# A Minibinder for a SocA-like Panacea Domain Protein, One Substitution at a Time

The target is an antitoxin SocA-like Panacea domain-containing protein from an Armatimonadota bacterium, and the binder is a minibinder of 66 residues.

Target sequence: MDRLQKITVLTRLVERLKAHESWCGETHIQKATLFLQELFEVPTDFEFILYKHGPFSFDLRDELVAMRADMVLEMFPTDPYGSSWRITENATRIQSFHKQTLAKYGEAIEFVARKTGGKNVGELERLATALWVTRREKKFSTDEERAERIHQLKPHVSVEAALGALAQLQEIERDARCLSATGSSSVG

Starting binder sequence: SERRRRRAIRAALRKAKKNKEVQDILFVAYLENEDYDEVYEKKKGEFTEEQKKIYREAIEEAKKYQ

In silico complex, binder last:
């Protein structure tokens, strides 16, 4: 996926997160993009690592900063809640040349925006950490093992809350499989 | 400089405000760091005469910042 295609996907994601009443801070965009890549194999190719607040991508952060500098996104710094992002009119200019990209990934973007948009930062951190442990840490194979690992990574998250996040993740994964099975969205 | 480039594209987009397609082409050229005259030569066959005029006026405006 070239850079303009990535911008098209990211700007549509920001748009749809806002439509689902997301604060649309960096945490929301980071975690939603992780879900796009893991659930739907959207080839945005941002590299995620475990960081202070769960999975995080520095090259995605760099792209957000670059898009702001290029007047594609606006960012409003807000204390104490952090920055909130929105698209500009320039995002629509890029999107107008990428209707095939929007047709290909639009349903995946809508799904992820709907599932993540109404969640607060703590909920998203737990869900994204659950996704990471499930998909990237293959030595854990039961919910109990994964919940304990989530608690290790985030000591303020009880094992019970971690089990809850894993259950929510499993529901999201089932719904994503159903969406793909009905012939919508394709792998790039 | 990047500051001058940003000022130039903002001025070009204001000049082309009557034509969305010309604005879209200009902004994509800006993002790709392309020469606006070279983009014109590639795209002019797809432009109406009015779009050719708007585009040329917009890039002349942009050149004032270089």
């Amino acid at each position: 996926m070239d850079r303009l295609q990535k911008i098209t996907v990211l700007t549509r994601l920001v748009e749809r997160l806002k439509a689902h009443e997301s604060w649309c801070g960096e945490t929301h965009i980071q975690k939603a993009t992780l879900f796009l890549q893991e659930l739907f194999e959207v080839p945005t190719d941002f590299e995620f690592i475990l960081y202070k607040h769960g999975p995080f991508s520095f090259d995605l952060r760099d792209e957000l900063v670059a898009m702001r500098a290029d007047m594609v996104l606006e960012m409003f710094p807000t204390d104490p809640y952090g920055s909130s992002w929105r698209i500009t009119e320039n995002a629509t200019r890029i999107q107008s040349f990428h209707k095939q990209t929007l047709a290909k990934y639009g349903e995946a973007i809508e799904f992820v925006a709907r599932k993540t948009g109404g969640k607060n930062v703590g909920e998203l951190e737990r869900l994204a950490t659950a996704l990471w442990v499930t998909r990237r840490e293959k030595k854990f194979s039961t919910d109990e093992e994964r919940a304990e690992r989530i608690h290790q990574l985030k000591p303020h998250v009880s094992v019970e809350a971690a089990l809850g996040a894993l259950a929510q993740l499993q529901e999201i994964e089932r719904d994503a499989r159903c969406l793909s099975a009905t012939g919508s969205s394709s792998v790039g | 400089s990047e500051r001058r480039r940003r000022r130039a594209i903002r001025a070009a987009l204001r000049k082309a405000k009557k034509n969305k397609e010309v604005q879209d082409i200009l902004f994509v050229a800006y993002l790709e760091n392309e020469d606006y005259d070279e983009v014109y030569e590639k795209k002019k066959g797809e432009f109406t005469e009015e779009q050719k005029k708007i585009y040329r006026e917009a890039i002349e405006e942009a050149k004032k910042y270089q």

Every structure and every effect described here is computed, resting on a structure prediction model's view of the interface, and no experiment has confirmed any of it.

## 1. Lys20→Gln

The first substitution is Lys20→Gln, in helix 2 of the binder. Modelled in complex with the target, this design is seemingly a weaker binder than the starting one, which stays as the template. Lys20 lies at the edge of the interface, making only slight contact with the target's Thr92 and Ser96. Gln20 is not placed with any confidence. The change removes a positive charge and shortens the side chain, and either may matter, but contacts this slight do not really explain the loss.

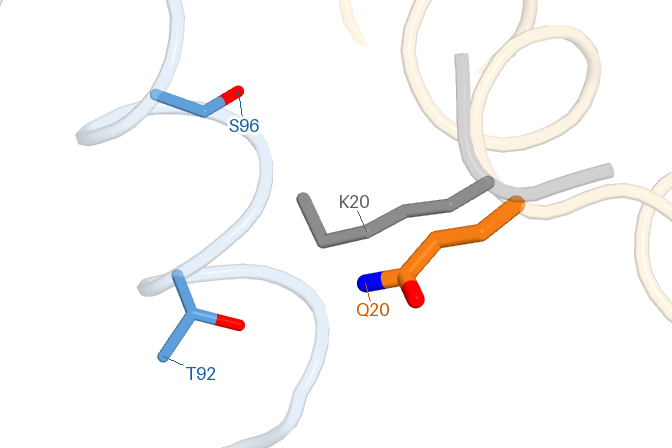
Close-up of Lys20→Gln near the target's Thr92 and Ser96, with the old side chain in gray, the new one in orange and the target's residues in blue. Throughout, dashed lines are the polar contacts of just the one model drawn; the discussion ignores those that don't recur across predictions.

## 2. Leu13→Phe

Here the substitution is Leu13→Phe, in helix 1 of the binder. The resulting design is predicted to associate far less readily than the template, which is kept. Leu13 sits beside the target's Asn90 and Arg93 and touches both only lightly. Phe13 has no reliably predicted position, so the model shows no new contact to make up for the old ones. A plausible reading is that the aromatic ring is too bulky for a spot where leucine fits.

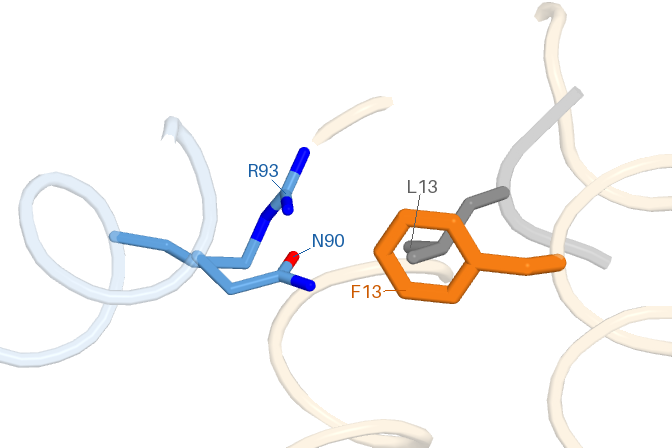
Close-up of Leu13→Phe beside the target's Asn90 and Arg93.

## 3. Ile25→Met

The substitution is Ile25→Met, in helix 2 of the binder. What happens to predicted binding is that it goes down, and the template is unchanged. Ile25 rests against Phe97, an aromatic residue in one of the target's helices, so this is a contact between two hydrophobic side chains. Met25 is not confidently positioned there. Methionine is also hydrophobic and of similar size, so neither polarity nor bulk accounts for the result; the model shows only that a settled contact becomes an uncertain one.

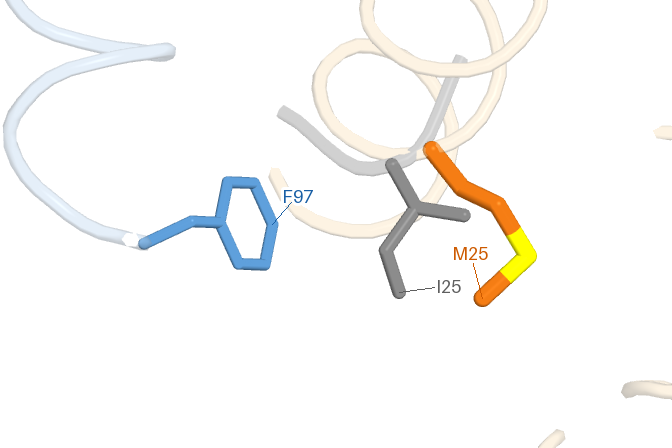
Close-up of Ile25→Met next to the target's Phe97.

## 4. Ile25→Val

The same binder position now takes the substitution Ile25→Val. Modelled with the target, the design again seems a weaker binder than the template, which carries on with Ile25. Valine keeps the branched, hydrophobic character of isoleucine but is one carbon smaller. The contact between Ile25 and the target's Phe97 is no longer predicted with confidence once Val25 takes over. The likely reason is size: a shorter side chain offers less surface to the phenylalanine ring.

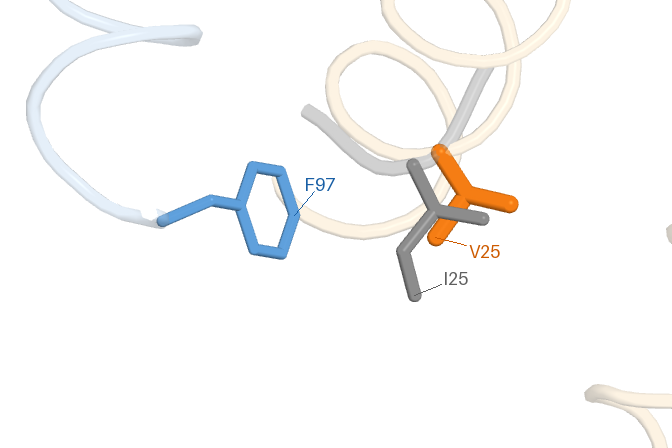
Close-up of Ile25→Val next to the target's Phe97.

## 5. Arg6→Lys

The substitution is Arg6→Lys, in helix 1 of the binder. This design is predicted to associate more readily than the template, and so becomes the new template. Arg6 lies against Met71, in a loop of the target. Lys6 keeps that contact and adds a hydrogen bond from its side chain to the backbone of the target's Ala69. There is a cost elsewhere, as the binder's Tyr30 loses both its hydrogen bond to the target's Asp70 and its contact with that residue. The positive charge is the same in both designs, so the new hydrogen bond is the more likely source of the gain.

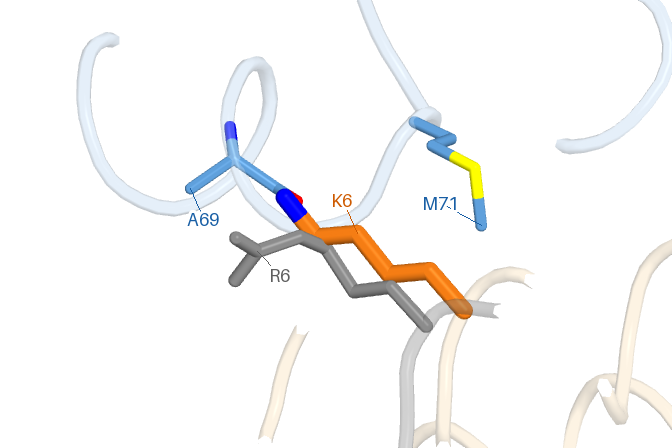
Close-up of Arg6→Lys near the target's Ala69 and Met71.

## 6. Leu13→Met

Back in helix 1 of the binder, the substitution is Leu13→Met. Predicted binding goes down, and the template keeps Leu13. On paper the contacts look better: where Leu13 only grazes the target's Asn90 and Arg93, Met13 settles firmly against Arg93, and the binder's Tyr30 regains contact with the target's Asp70. The contacts therefore do not explain the loss. Like phenylalanine before it, methionine differs from leucine in shape, and the position may simply tolerate little change.

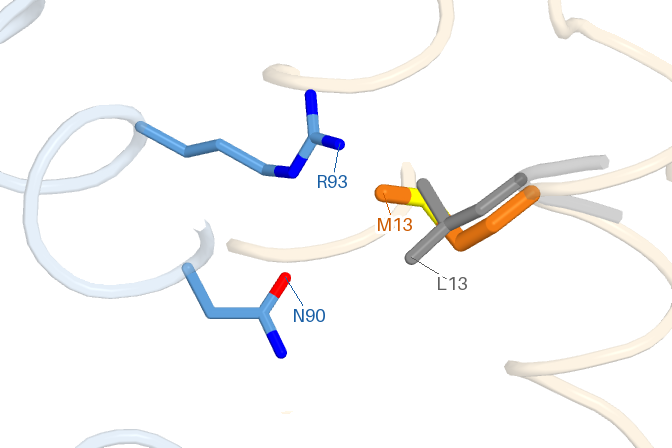
Close-up of Leu13→Met beside the target's Asn90 and Arg93.

## 7. Arg10→Ala

The substitution is Arg10→Ala, one helical turn on from Lys6 in helix 1 of the binder. Modelled in complex with the target, this design is seemingly a much weaker binder, and the template stands. Arg10 lies along the target's Met71, the same loop residue that Lys6 touches. Ala10 has no confidently predicted contact at all. Alanine removes both the length and the positive charge of arginine, and the loss of reach is probably a large part of the damage, since Met71 itself carries no charge.

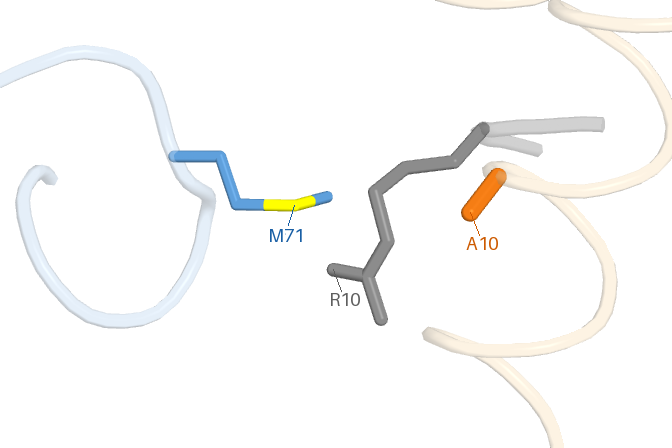
Close-up of Arg10→Ala near the target's Met71.

## 8. Tyr30→Phe

The substitution is Tyr30→Phe, in helix 2 of the binder, and it removes a single hydroxyl group. The design is expected to associate less readily than the template, which remains in place. In the template, Tyr30 rests on the target's Met71, and Phe30 does the same, so the listed contact is unchanged. The hydroxyl is the only difference, which suggests that it is worth having. Tyr30 does hydrogen-bond to the target's Asp70 in the starting design, though not in the current template, so the link to that residue is only a possibility.

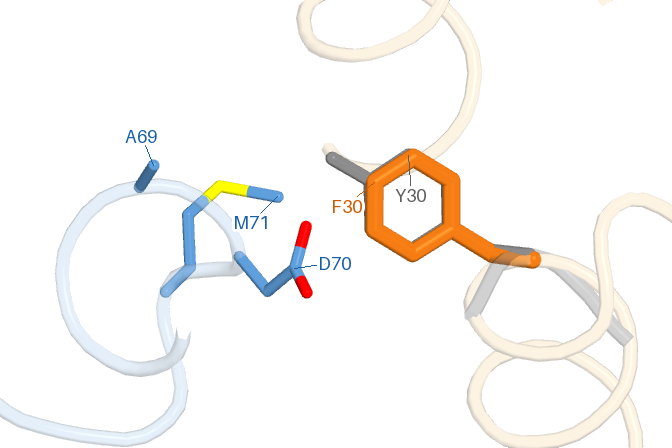
Close-up of Tyr30→Phe near the target's Ala69, Asp70 and Met71.

## 9. Glu2→Arg

The substitution is Glu2→Arg, near the start of helix 1 of the binder. What happens to predicted binding is that it goes up, and this design becomes the template. Glu2 is negatively charged and lies close to the target's Asp70, which is negative too. Arg2 reverses that charge, although it makes no steady contact of its own in this model. Meanwhile the binder's Tyr30 recovers its hydrogen bond to Asp70. Relief of the repulsion between like charges is a reasonable explanation.

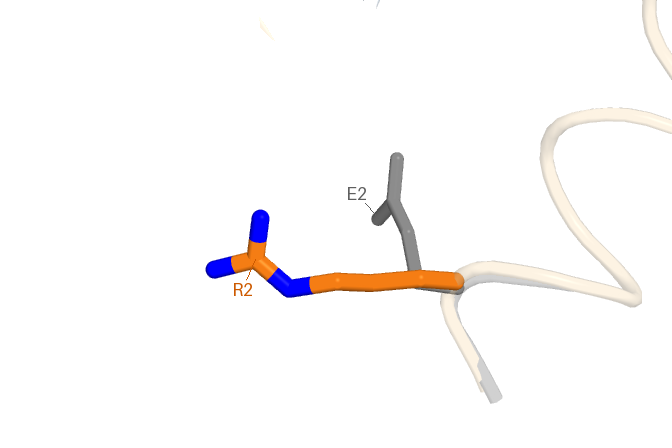
Close-up of Glu2→Arg, where no target residue is close enough to be drawn.

## 10. Asp24→Glu

The substitution is Asp24→Glu, in helix 2 of the binder. Modelled with the target, the design is seemingly a much weaker binder, so the template keeps Asp24. That residue forms a salt bridge with the target's Arg93, hydrogen-bonds to Ser96 and touches Phe97. Glu24 keeps the hydrogen bond and stays against all three residues, but the salt bridge is gone, and the binder's Phe27 loses its contact with Arg93. The charge is the same, so the extra length of glutamate is the likelier problem, perhaps because it disturbs a closely fitted site.

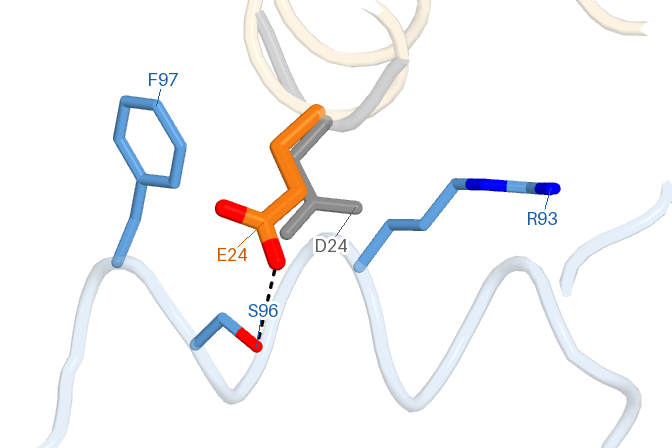
Close-up of Asp24→Glu among the target's Arg93, Ser96 and Phe97.

## 11. Ile25→Thr

The substitution is Ile25→Thr, at the binder position that faces the target's Phe97. The design is predicted to associate less readily than the template, which is retained. Ile25 makes a solid hydrophobic contact with the phenylalanine ring, while Thr25 only just reaches it. Threonine is both smaller than isoleucine and more polar, and either property would be expected to weaken a contact with an aromatic side chain.

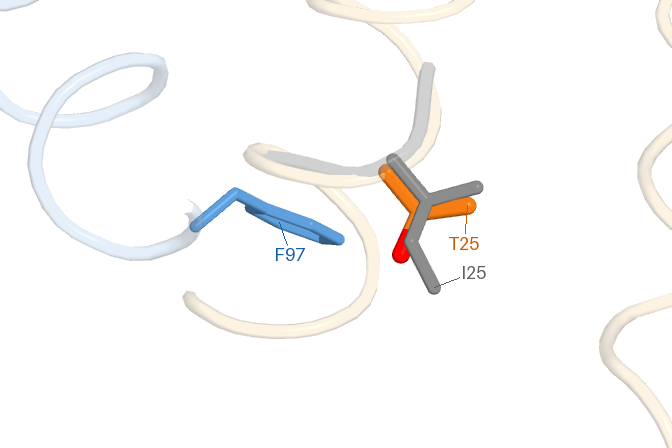
Close-up of Ile25→Thr next to the target's Phe97.

## 12. Glu32→Pro

The substitution is Glu32→Pro, in helix 2 of the binder. Predicted binding goes down sharply, and the template is unchanged. Glu32 rests against Leu4, in a helix of the target, whereas Pro32 is not placed with confidence. The lost contact is probably the smaller part of the story. Proline fits poorly within a helix, and this helix carries most of the binder's contacts, so a distortion here could be felt well beyond position 32.

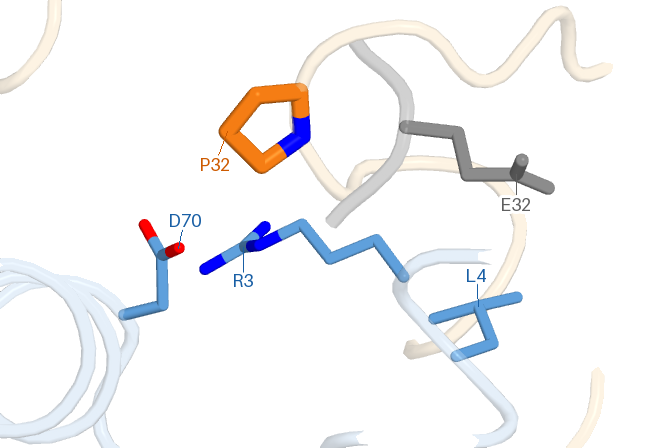
Close-up of Glu32→Pro near the target's Arg3, Leu4 and Asp70.

## 13. Leu31→Tyr

The substitution is Leu31→Tyr, next door in helix 2 of the binder. Modelled in complex with the target, the design is seemingly no different as a binder, and the template stays as it was. Leu31 touches the target's Leu4, Asp70 and Ile94. Tyr31 keeps all three, adds Arg3, Ile7 and Val72, and hydrogen-bonds to Arg3, while the binder's Val28 gains contact with Ile94. Why so many additional contacts bring no predicted benefit is not clear from the model. What the result does suggest is that a large aromatic residue is tolerated here.

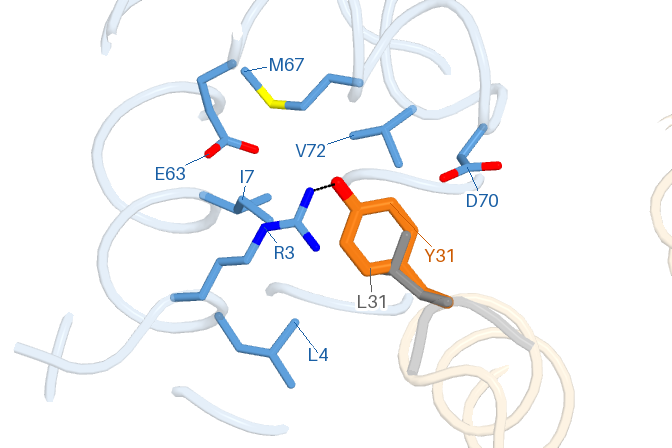
Close-up of Leu31→Tyr, with the target's Arg3, Leu4, Ile7, Glu63, Met67, Asp70 and Val72 drawn.

## 14. Leu31→Asn

The same binder position now takes the substitution Leu31→Asn. This design is predicted to associate far less readily than the template, which keeps Leu31. Leucine's contacts include two hydrophobic residues of the target, Leu4 and Ile94. Asn31 has no confidently predicted place among them. Asparagine is polar and has little hydrophobic surface to offer, which is the probable reason for so large a loss.

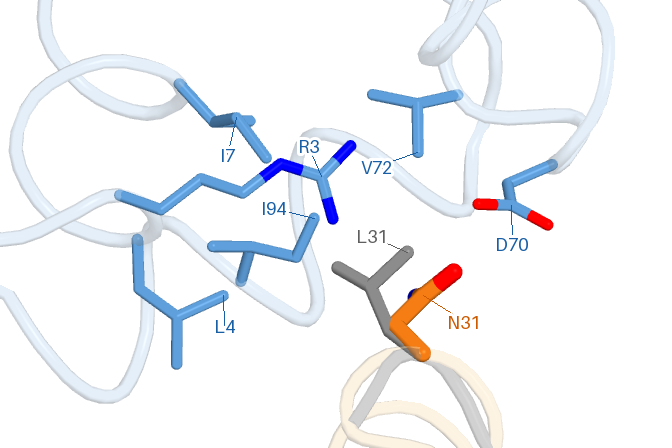
Close-up of Leu31→Asn, laid onto the earlier design's pose, with the target's Arg3, Leu4, Ile7, Asp70, Val72 and Ile94 drawn.

## 15. Ile25→Trp

The substitution is Ile25→Trp, once more facing the target's Phe97. What happens to predicted binding is that it stays put, and the template goes forward with Ile25. Trp25 keeps the contact with Phe97 and gains no new partner. Tryptophan is much larger than isoleucine but also largely hydrophobic, and as an aromatic residue it is a natural companion for a phenylalanine ring. That may be why the exchange costs nothing here.

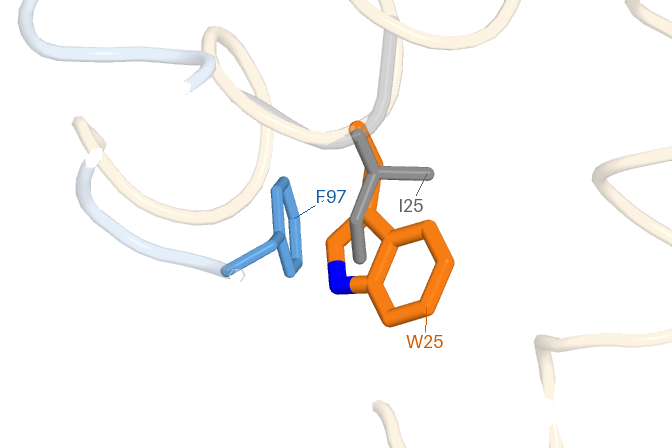
Close-up of Ile25→Trp next to the target's Phe97.

## 16. Asp24→Asn

The substitution is Asp24→Asn, in helix 2 of the binder. Modelled in complex with the target, the design is seemingly a stronger binder, and it replaces the template. Asn24 gives up the salt bridge that Asp24 makes with the target's Arg93, yet it still touches Arg93 and Phe97 and keeps the hydrogen bond to Ser96. Asparagine is nearly the same size as aspartate but neutral, so the site seems to depend more on size and hydrogen bonding than on negative charge. The contacts show what is preserved, not where the improvement comes from.

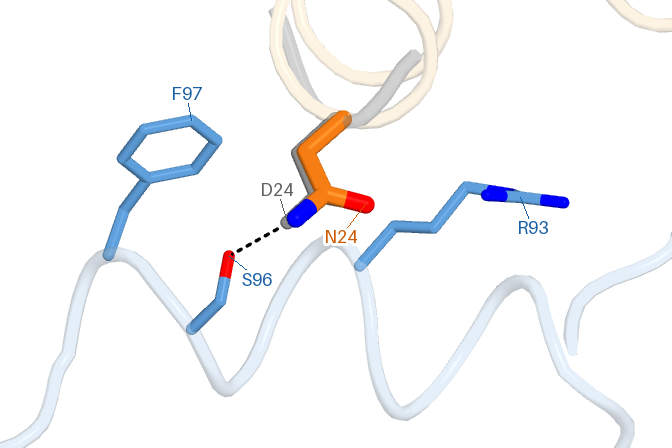
Close-up of Asp24→Asn among the target's Arg93, Ser96 and Phe97.

## The best design

The best design overall is the last one, which carries Glu2→Arg, Arg6→Lys and Asp24→Asn together. It is predicted to be far better than the starting design, and its interface is modelled with confidence. Arg2 now forms a salt bridge with the target's Asp70, a contact not seen when that substitution is first made.

Final binder sequence: SRRRRKRAIRAALRKAKKNKEVQNILFVAYLENEDYDEVYEKKKGEFTEEQKKIYREAIEEAKKYQ

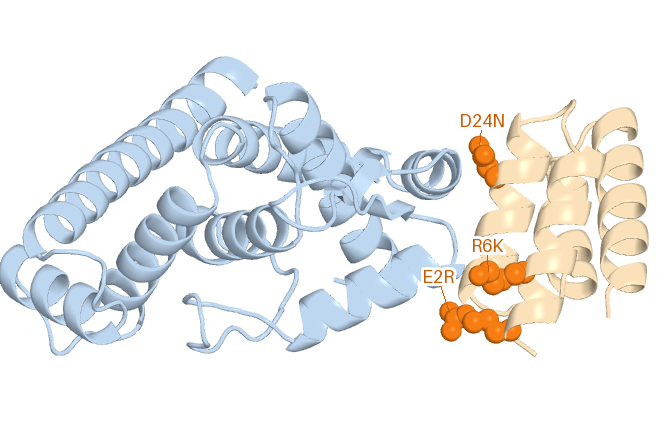
The whole final complex, with the target in pale blue, the binder in pale orange and the side chains that differ from the start shown as orange spheres.

## What this target wants from a binder

The predictions favor a binder that meets this target with two helices, each doing a different job.

Helix 1 faces the target's Ala69, Asp70 and Met71, and here the predictions favor long, positively charged side chains. Lysine at position 6 does better than arginine, while position 10 needs more than alanine. At position 2, near Asp70, arginine is preferred to glutamate, and negative charge is best avoided. Leucine at position 13 is best left alone, although its contacts do not say why.

Helix 2 supplies most of the hydrophobic contact. Position 25 needs a sizeable hydrophobic side chain against Phe97: isoleucine and tryptophan are predicted to serve equally well, while valine and threonine fall short, and so, less explicably, does methionine. Position 31 accepts leucine or tyrosine near Leu4 and Ile94, but not asparagine. At position 30, tyrosine is favored over phenylalanine, so the hydroxyl is worth keeping.

Position 24 calls for a short side chain that can hydrogen-bond to Ser96. Asparagine is favored over aspartate, and the longer glutamate is heavily penalized, so a salt bridge to Arg93 is not essential. Proline at position 32 should be avoided, and lysine at position 20 is preferred to glutamine, for reasons that remain unclear.

Gln23, Phe27 and Val28 also touch the target in the final model, Gln23 through a hydrogen bond to Arg93. None of them is varied here, so their importance is presumed from their contacts alone.